# Nanobody variants against cyanobacterial SepF

The nanobody covered a surface of the cell division protein SepF, from Cyanophyceae, formed mostly by β-strands and combining hydrophobic patches with charged residues. In the starting model, CDR3 paired with a strand near the target's C-terminus, while CDR1, CDR2 and part of the framework lay against neighboring strands and loops.

Target sequence: MSELTAFSHSLSSGYEVVVIKPQSLSDTTLIVQALRADKAVILNLEHLDVAEAQRISDFAAGSTYAINGHQSRLGDGVFLFTPNVINIQERTAVPTPAGLV

Starting nanobody: QVQLQESGGGLVQAGGSLRLSCTTSGFTFSTWFVSWFRQAPGEEREFVGAISWDGDITDYADSVEGRFTISRDNAKNTFYLQMNSLKTEDTAVYYCARIAIVPGGDGGGEIILVWGQGTQVTVSS

A model of the two together, with the target as the first chain:
Amino acid sequence: MSELTAFSHSLSSGYEVVVIKPQSLSDTTLIVQALRADKAVILNLEHLDVAEAQRISDFAAGSTYAINGHQSRLGDGVFLFTPNVINIQERTAVPTPAGLV
Amino acid sequence: QVQLQESGGGLVQAGGSLRLSCTTSGFTFSTWFVSWFRQAPGEEREFVGAISWDGDITDYADSVEGRFTISRDNAKNTFYLQMNSLKTEDTAVYYCARIAIVPGGDGGGEIILVWGQGTQVTVSS
């Protein structure tokens, strides 16, 4: 169950990613704490009503901007935020070539 | 160059099942998370579910929980989305997304977020 849970994974590169599913605006401190610790954040708000999700996403976006961080909208209510030291490269993969052309 | 291929989409009647696959090759970095998203016509892309690299953590959107299951086969570098009890509202283009974080060229880090081109799932009544 991930309703109030934040979790993190240490990568071989030494960087961490935290997935946060906040239940209220007060949980935004988890987002700020992760960003200040130089962790990337995947924020999932899909379980919240529209008004509360908007408030939390606006807070997260503003907090990220304040530290010159980066963001990408992954989908409705799902975002990626990173601290300044972690850039984001987003791309569409090339389909597997058939070996002909 | 990273190649990512979704497959398994198609036309199915309501109540039916499909299994989607997400296979990658040409990968030079570790995948951190694999996520499935979907996008219906005129809608924004919607989260479906995710699985961590070790398989210990899974998460699903409320609209699909209990009906969809994400699994992996690390030997084939393939992740699956098993969709059961399909409904017409599940009709969408389904995308696989892979997330990795690697060292950057300037001493920092880089998140690499790669999307597939999508596979169409159509559920008829």

All structures and outcomes were computed, and none was tested experimentally. Residues are numbered sequentially along each chain, without an antibody numbering scheme. Each step mutated the parent sequence, the best-ranked nanobody at that point, which was replaced only when a variant ranked higher.

## 1. Tryptophan 32 to phenylalanine, leucine 113 to isoleucine

The calculation favored this pair, and the variant became the parent sequence. In CDR1, Phe32 lay against target His9, Leu11 and Val17, as tryptophan had. In CDR3, Ile113 kept the backbone hydrogen bonds to target Gln89 and Arg91. A β-branched residue may suit this strand, but the contacts did not explain the gain or single out either mutation.

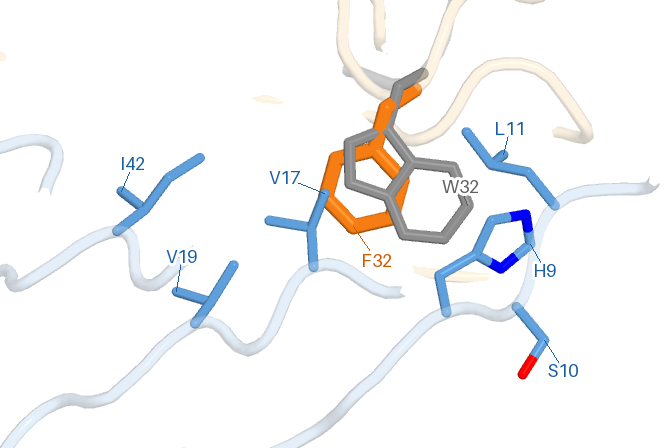
Tryptophan 32 (old, gray) to phenylalanine (new, orange), with target residues including His9, Leu11 and Val17 in blue. In every panel, a dashed line is a polar contact in that particular model; the discussion ignores those that don't recur across predictions.

## 2. Valine 114 to methionine

The ranking hardly moved. Met114 retained valine's contact with target Ala93 and also reached target Arg91, but the longer side chain brought no evident benefit.

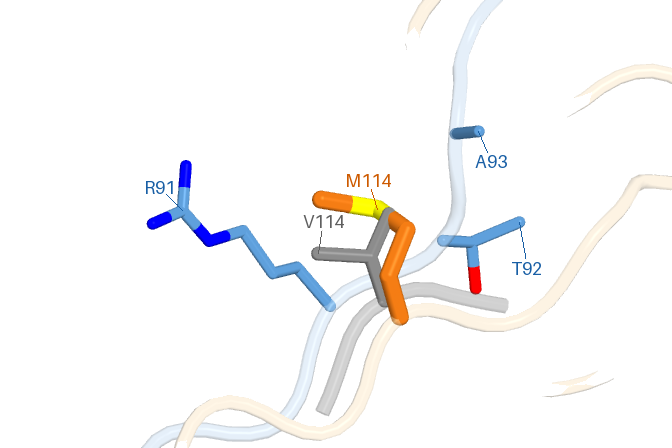
Valine 114 to methionine, beside target Arg91, Thr92 and Ala93.

## 3. Phenylalanine 32 to isoleucine, glycine 109 to methionine

This variant ranked about level with the parent sequence. Ile32 lost target Leu11 but stayed against His9 and Val17. In CDR3, Met109 exchanged a backbone hydrogen bond to target Tyr15 for packing against it, so gains and losses may have balanced.

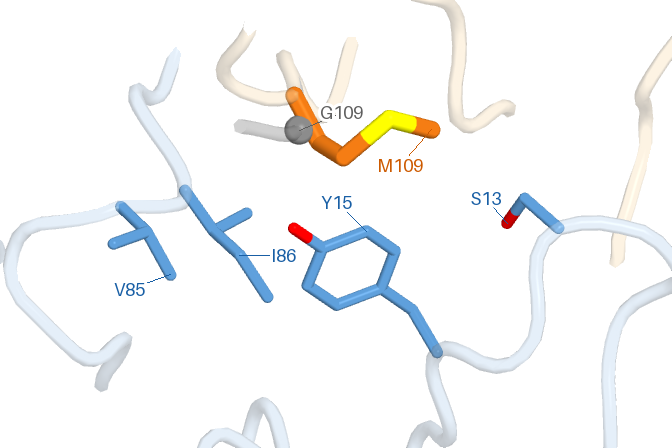
Glycine 109 to methionine, near target Tyr15, Val85 and Ile86.

## 4. Isoleucine 111 to valine, isoleucine 113 to tyrosine

Together these mutations were disfavored. Strand pairing survived, and Val111 still touched target Leu80 and Ile86, while Tyr113 met target Leu74 in place of Glu90. Valine may have filled its hydrophobic site less completely, or the tyrosine ring may have fitted poorly.

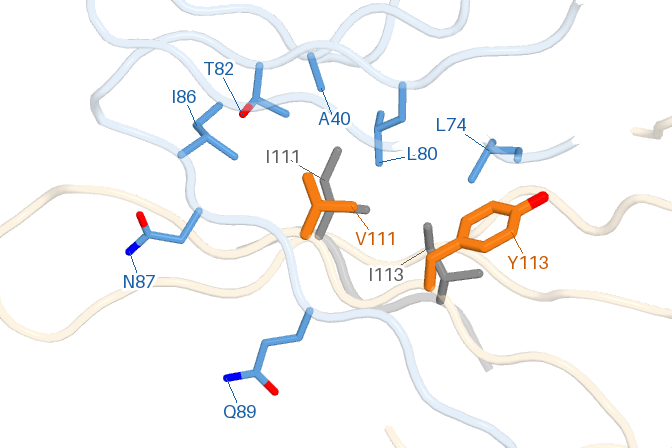
Isoleucine 111 to valine and isoleucine 113 to tyrosine, with target Leu74, Leu80 and Ile86.

## 5. Isoleucine 57 to valine, isoleucine 113 to arginine

The variant ranked far lower. The nanobody shifted, and Val57 in CDR2 left target Phe7 for Val19 and Asn44. Arg113 kept the strand pairing and added a salt bridge to target Glu90, but framework Phe37 lost target Leu74. Accommodating a long, charged side chain may have cost more than the salt bridge returned.

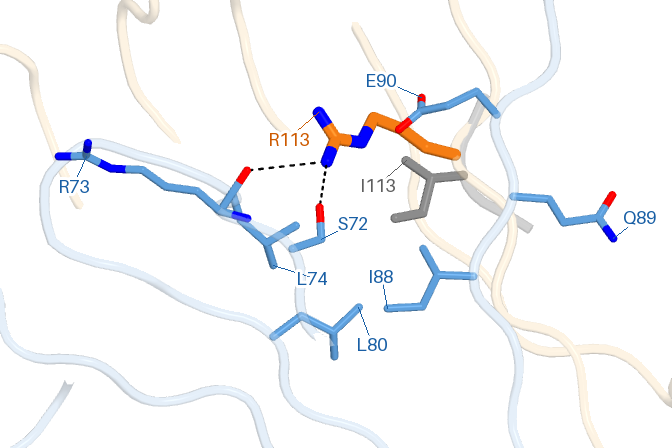
Isoleucine 113 to arginine, among target Ser72, Arg73, Leu74 and Glu90.

## 6. Phenylalanine 33 to leucine, isoleucine 113 to leucine

This pair was strongly disfavored. In an altered pose, Leu33 lacked the ring's contacts with target Phe7 and Val19, and the backbone of Leu113 bonded to target His9 instead of Gln89 and Arg91. Leu113 had paired normally in the starting nanobody, so it was unlikely to have displaced the strand by itself.

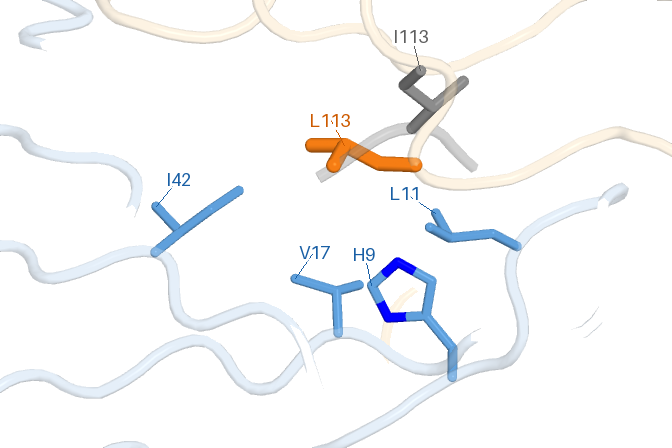
Isoleucine 113 to leucine, with the old binder superimposed on the new pose near target His9, Leu11 and Val17.

## 7. Phenylalanine 32 to tryptophan, glycine 108 to leucine

These mutations lowered the ranking. Trp32 traded target His9 for Ile42. Leu108 kept its backbone bond to target Tyr15 and reached Val85, while binder Ile101 lost target Ile86. Extra bulk at either position may have disturbed the neighboring packing.

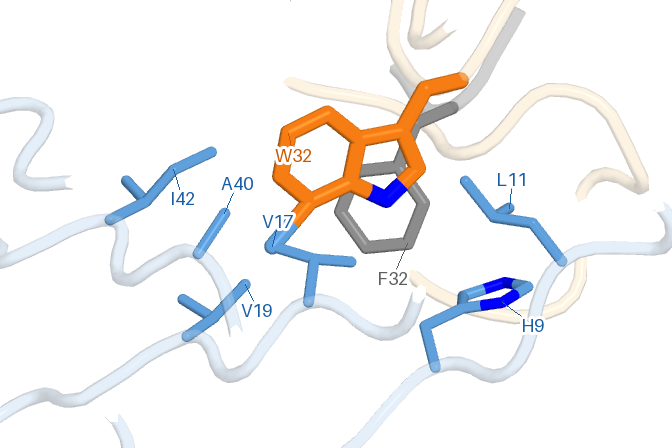
Phenylalanine 32 to tryptophan, with target His9, Leu11, Val17 and Ile42.

## 8. Glycine 109 to aspartate, valine 114 to alanine

The calculation placed this variant far below the parent sequence. The nanobody moved, and Asp109 lacked glycine's backbone bonds to target Tyr15, Val85 and Asn87. Ala114 lost target Ala93 and only grazed Arg91. Both ends of the CDR3 strand thus loosened, possibly because glycine's flexibility or valine's preference for strands was missing.

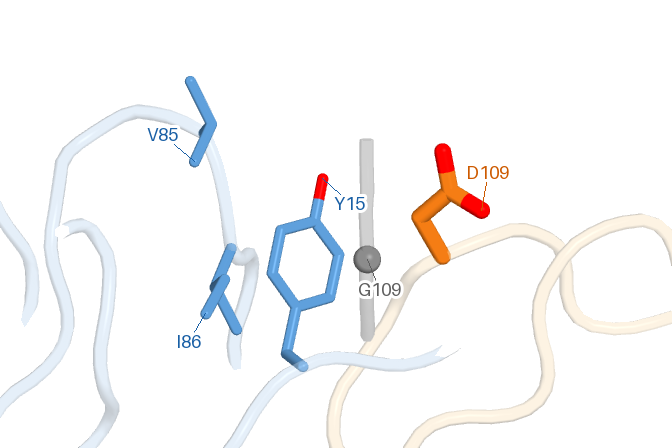
Glycine 109 to aspartate, beside target Tyr15, Val85 and Ile86.

## 9. Aspartate 59 to tyrosine, isoleucine 113 to lysine

This combination was heavily disfavored. The nanobody could not be placed reliably, leaving its new contacts unknown. In the parent sequence, Asp59 of CDR2 formed a salt bridge with target Lys21, and Ile113 paired with the target strand. Removing that bridge or putting a charge at position 113 could each have contributed.

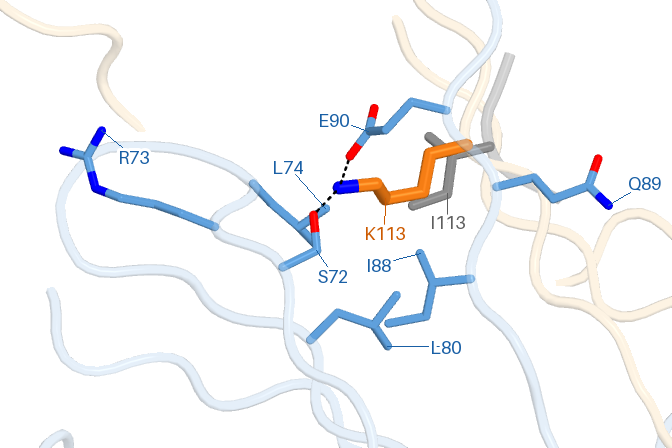
Isoleucine 113 to lysine, shown with target Leu74, Leu80 and Glu90.

## 10. Phenylalanine 32 to tyrosine, phenylalanine 33 to leucine

The pair was neither favored nor disfavored. Both residues gave up close packing, with Tyr32 only brushing target Phe7, and Leu33 target Phe7 and Ile42. New contacts of binder Phe37 with target Val78 and binder Ile101 with target Val17 may have compensated. Leu33 was therefore tolerable here, despite the result of step 6.

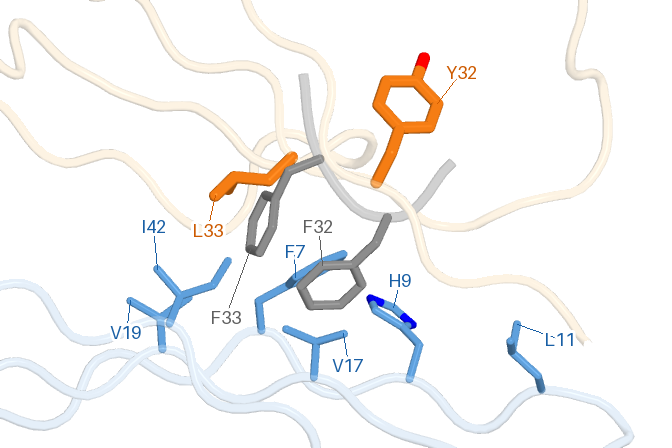
Phenylalanine 32 to tyrosine and phenylalanine 33 to leucine, near target Phe7, His9 and Ile42.

## 11. Glycine 107 to leucine

The rank was essentially unchanged. Either residue bonded to target Tyr15 through its backbone, and the added side chain found no partner on the target.

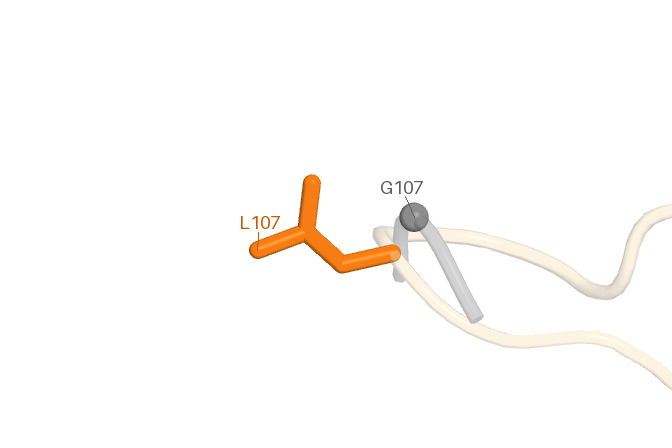
Glycine 107 to leucine, with no target residue near enough to be drawn.

## 12. Phenylalanine 32 to tyrosine, isoleucine 112 to leucine

This variant ranked lower. Tyr32 added hydrogen bonds to the backbone of target His9, Tyr15 and Glu16, and Leu112 settled against target Gln89 and Arg91, which isoleucine had only skimmed. However, binder Gly108 and Gly109 lost their bonds to target Tyr15, which may have outweighed these additions.

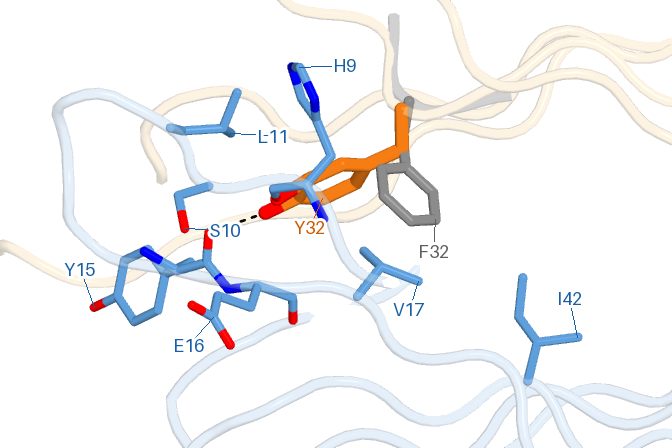
Phenylalanine 32 to tyrosine, with target His9, Tyr15, Glu16 and Val17.

## 13. Glutamate 110 to histidine, isoleucine 112 to histidine

The calculation disfavored the two histidines. His110 preserved glutamate's hydrogen bond to target Gln89, and His112 gained one to the same residue. Elsewhere, binder Phe32 lost target His9 and binder Pro103 lost target Ser13. The local contacts offered no clear explanation.

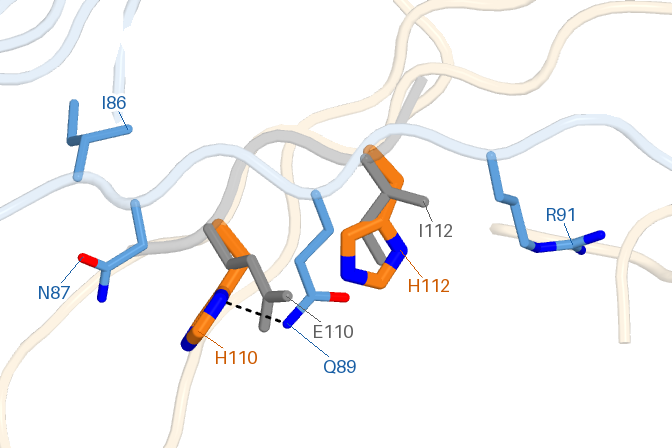
Glutamate 110 and isoleucine 112 to histidine, beside target Asn87, Gln89 and Arg91.

## 14. Isoleucine 111 to tyrosine, isoleucine 112 to glutamate

A lower ranking followed these mutations. Tyr111 lost target Leu80 but reached Val17, Ala40, Thr82 and Ile88, and Glu112 gained a salt bridge to target Arg91. Meanwhile binder Ile101, Pro103 and Gly108 lost contacts, suggesting that the large ring may have crowded the rest of CDR3.

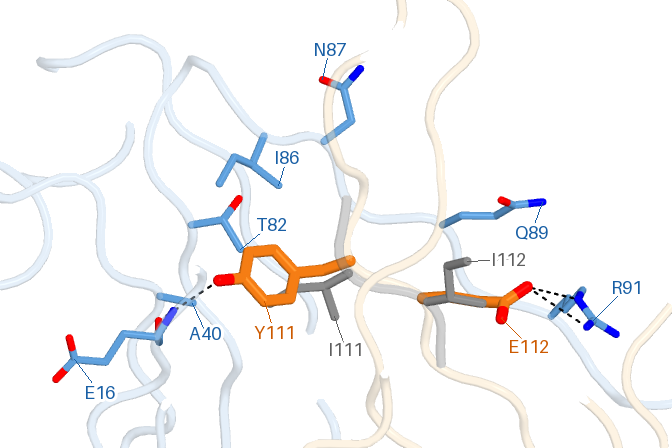
Isoleucine 111 to tyrosine and isoleucine 112 to glutamate, with target Ala40, Thr82, Ile86 and Arg91.

## 15. Serine 30 to tyrosine, isoleucine 101 to histidine

The variant fell below the parent sequence. Ser30 had grazed target Ser12, whereas Tyr30 made no consistent contact. His101 stayed against target Leu11 and Tyr15 but lost Ile86, and its polar ring may have been a poorer match for this hydrophobic patch.

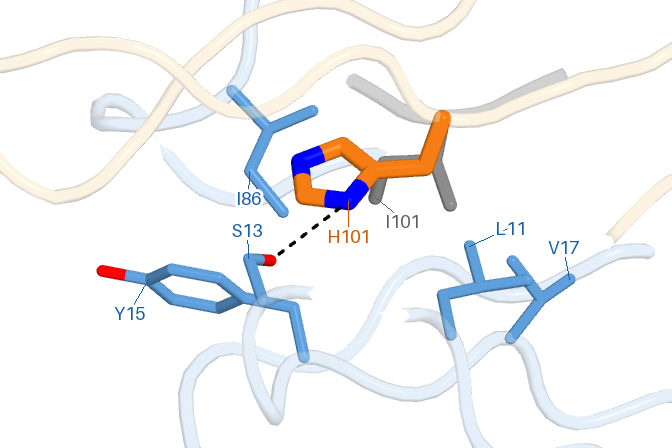
Isoleucine 101 to histidine, among target Leu11, Tyr15 and Ile86.

## 16. Threonine 58 to glutamine

The calculation showed no real preference. Neither residue at this CDR2 position made lasting contact with the target, consistent with the neutral result.

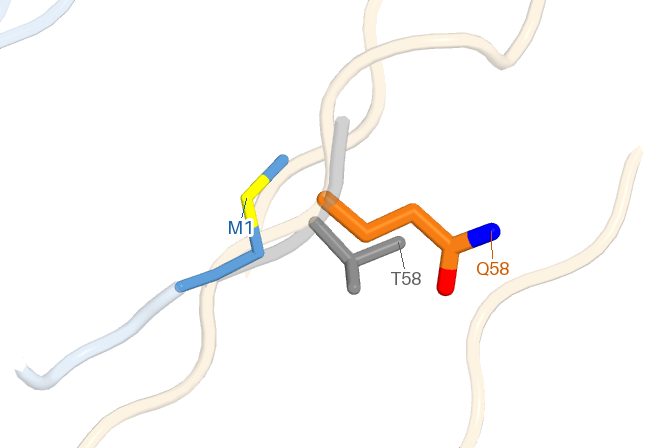
Threonine 58 to glutamine, shown with target Met1.

## 17. Phenylalanine 32 to tryptophan, isoleucine 112 to leucine

These mutations were disfavored. Trp32 kept the contacts with target His9, Leu11 and Val17, and Leu112 lay closer against target Gln89 and Arg91, but binder Pro103 lost target Ser13. Each mutation had already appeared in a lower-ranked pair, so either could have been responsible.

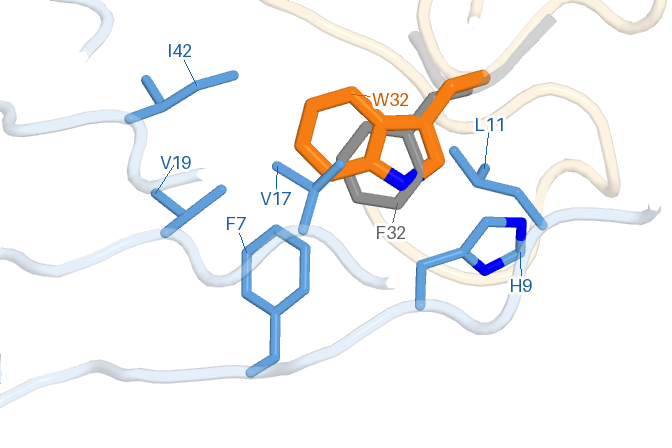
Phenylalanine 32 to tryptophan, near target His9, Leu11 and Val17.

## 18. Isoleucine 57 to tyrosine

This mutation ranked higher and was carried into the parent sequence. Tyr57 kept the contact with target Phe7 and extended to Ala6, while binder Ser52 also came against target Phe7. The broad aromatic ring probably covered this N-terminal strand better than isoleucine had.

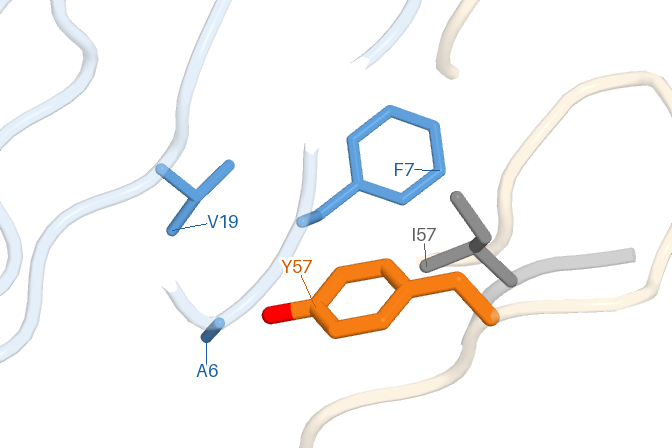
Isoleucine 57 to tyrosine, beside target Ala6, Phe7 and Val19.

## The resulting design and the target's preferences

The best design carried Phe32 and Ile113 from step 1 and Tyr57 from step 18. It ranked far higher than the starting nanobody, and its interface was predicted with confidence.

Final sequence: QVQLQESGGGLVQAGGSLRLSCTTSGFTFSTFFVSWFRQAPGEEREFVGAISWDGDYTDYADSVEGRFTISRDNAKNTFYLQMNSLKTEDTAVYYCARIAIVPGGDGGGEIIIVWGQGTQVTVSS

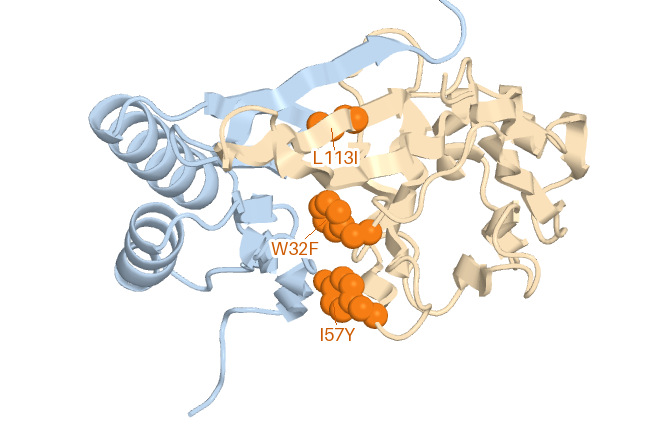
The final complex, with the target pale blue, the binder pale orange and side chains that differ from the start as orange spheres.

The predictions favored a CDR3 whose residues 109, 111, 113 and 115 paired backbone to backbone with the target from Val85 to Ala93. The preferred side chains were hydrophobic and of moderate size, with isoleucine at binder positions 101, 111 and 113. Tyrosine at 57, against target Ala6 and Phe7, was the only gain traceable to a single mutation. Phenylalanines at binder positions 32 and 33 suited the patch around target Val17 and Val19, although some substitutes ranked similarly. The best design also retained the salt bridge from Asp59 to target Lys21 and the framework contacts of Phe37, Phe47 and Trp115 around target Leu74 and Val78.

Binder positions 58, 107 and 114 each accepted a larger residue without benefit. On the evidence of paired mutations, the predictions argued against positive charge at 113, aspartate at 109, tryptophan at 32, a polar ring at 101 or 111, and replacement of Ile112. Overall, they favored preserving the pose and strand pairing over adding hydrogen bonds or salt bridges at the expense of existing contacts.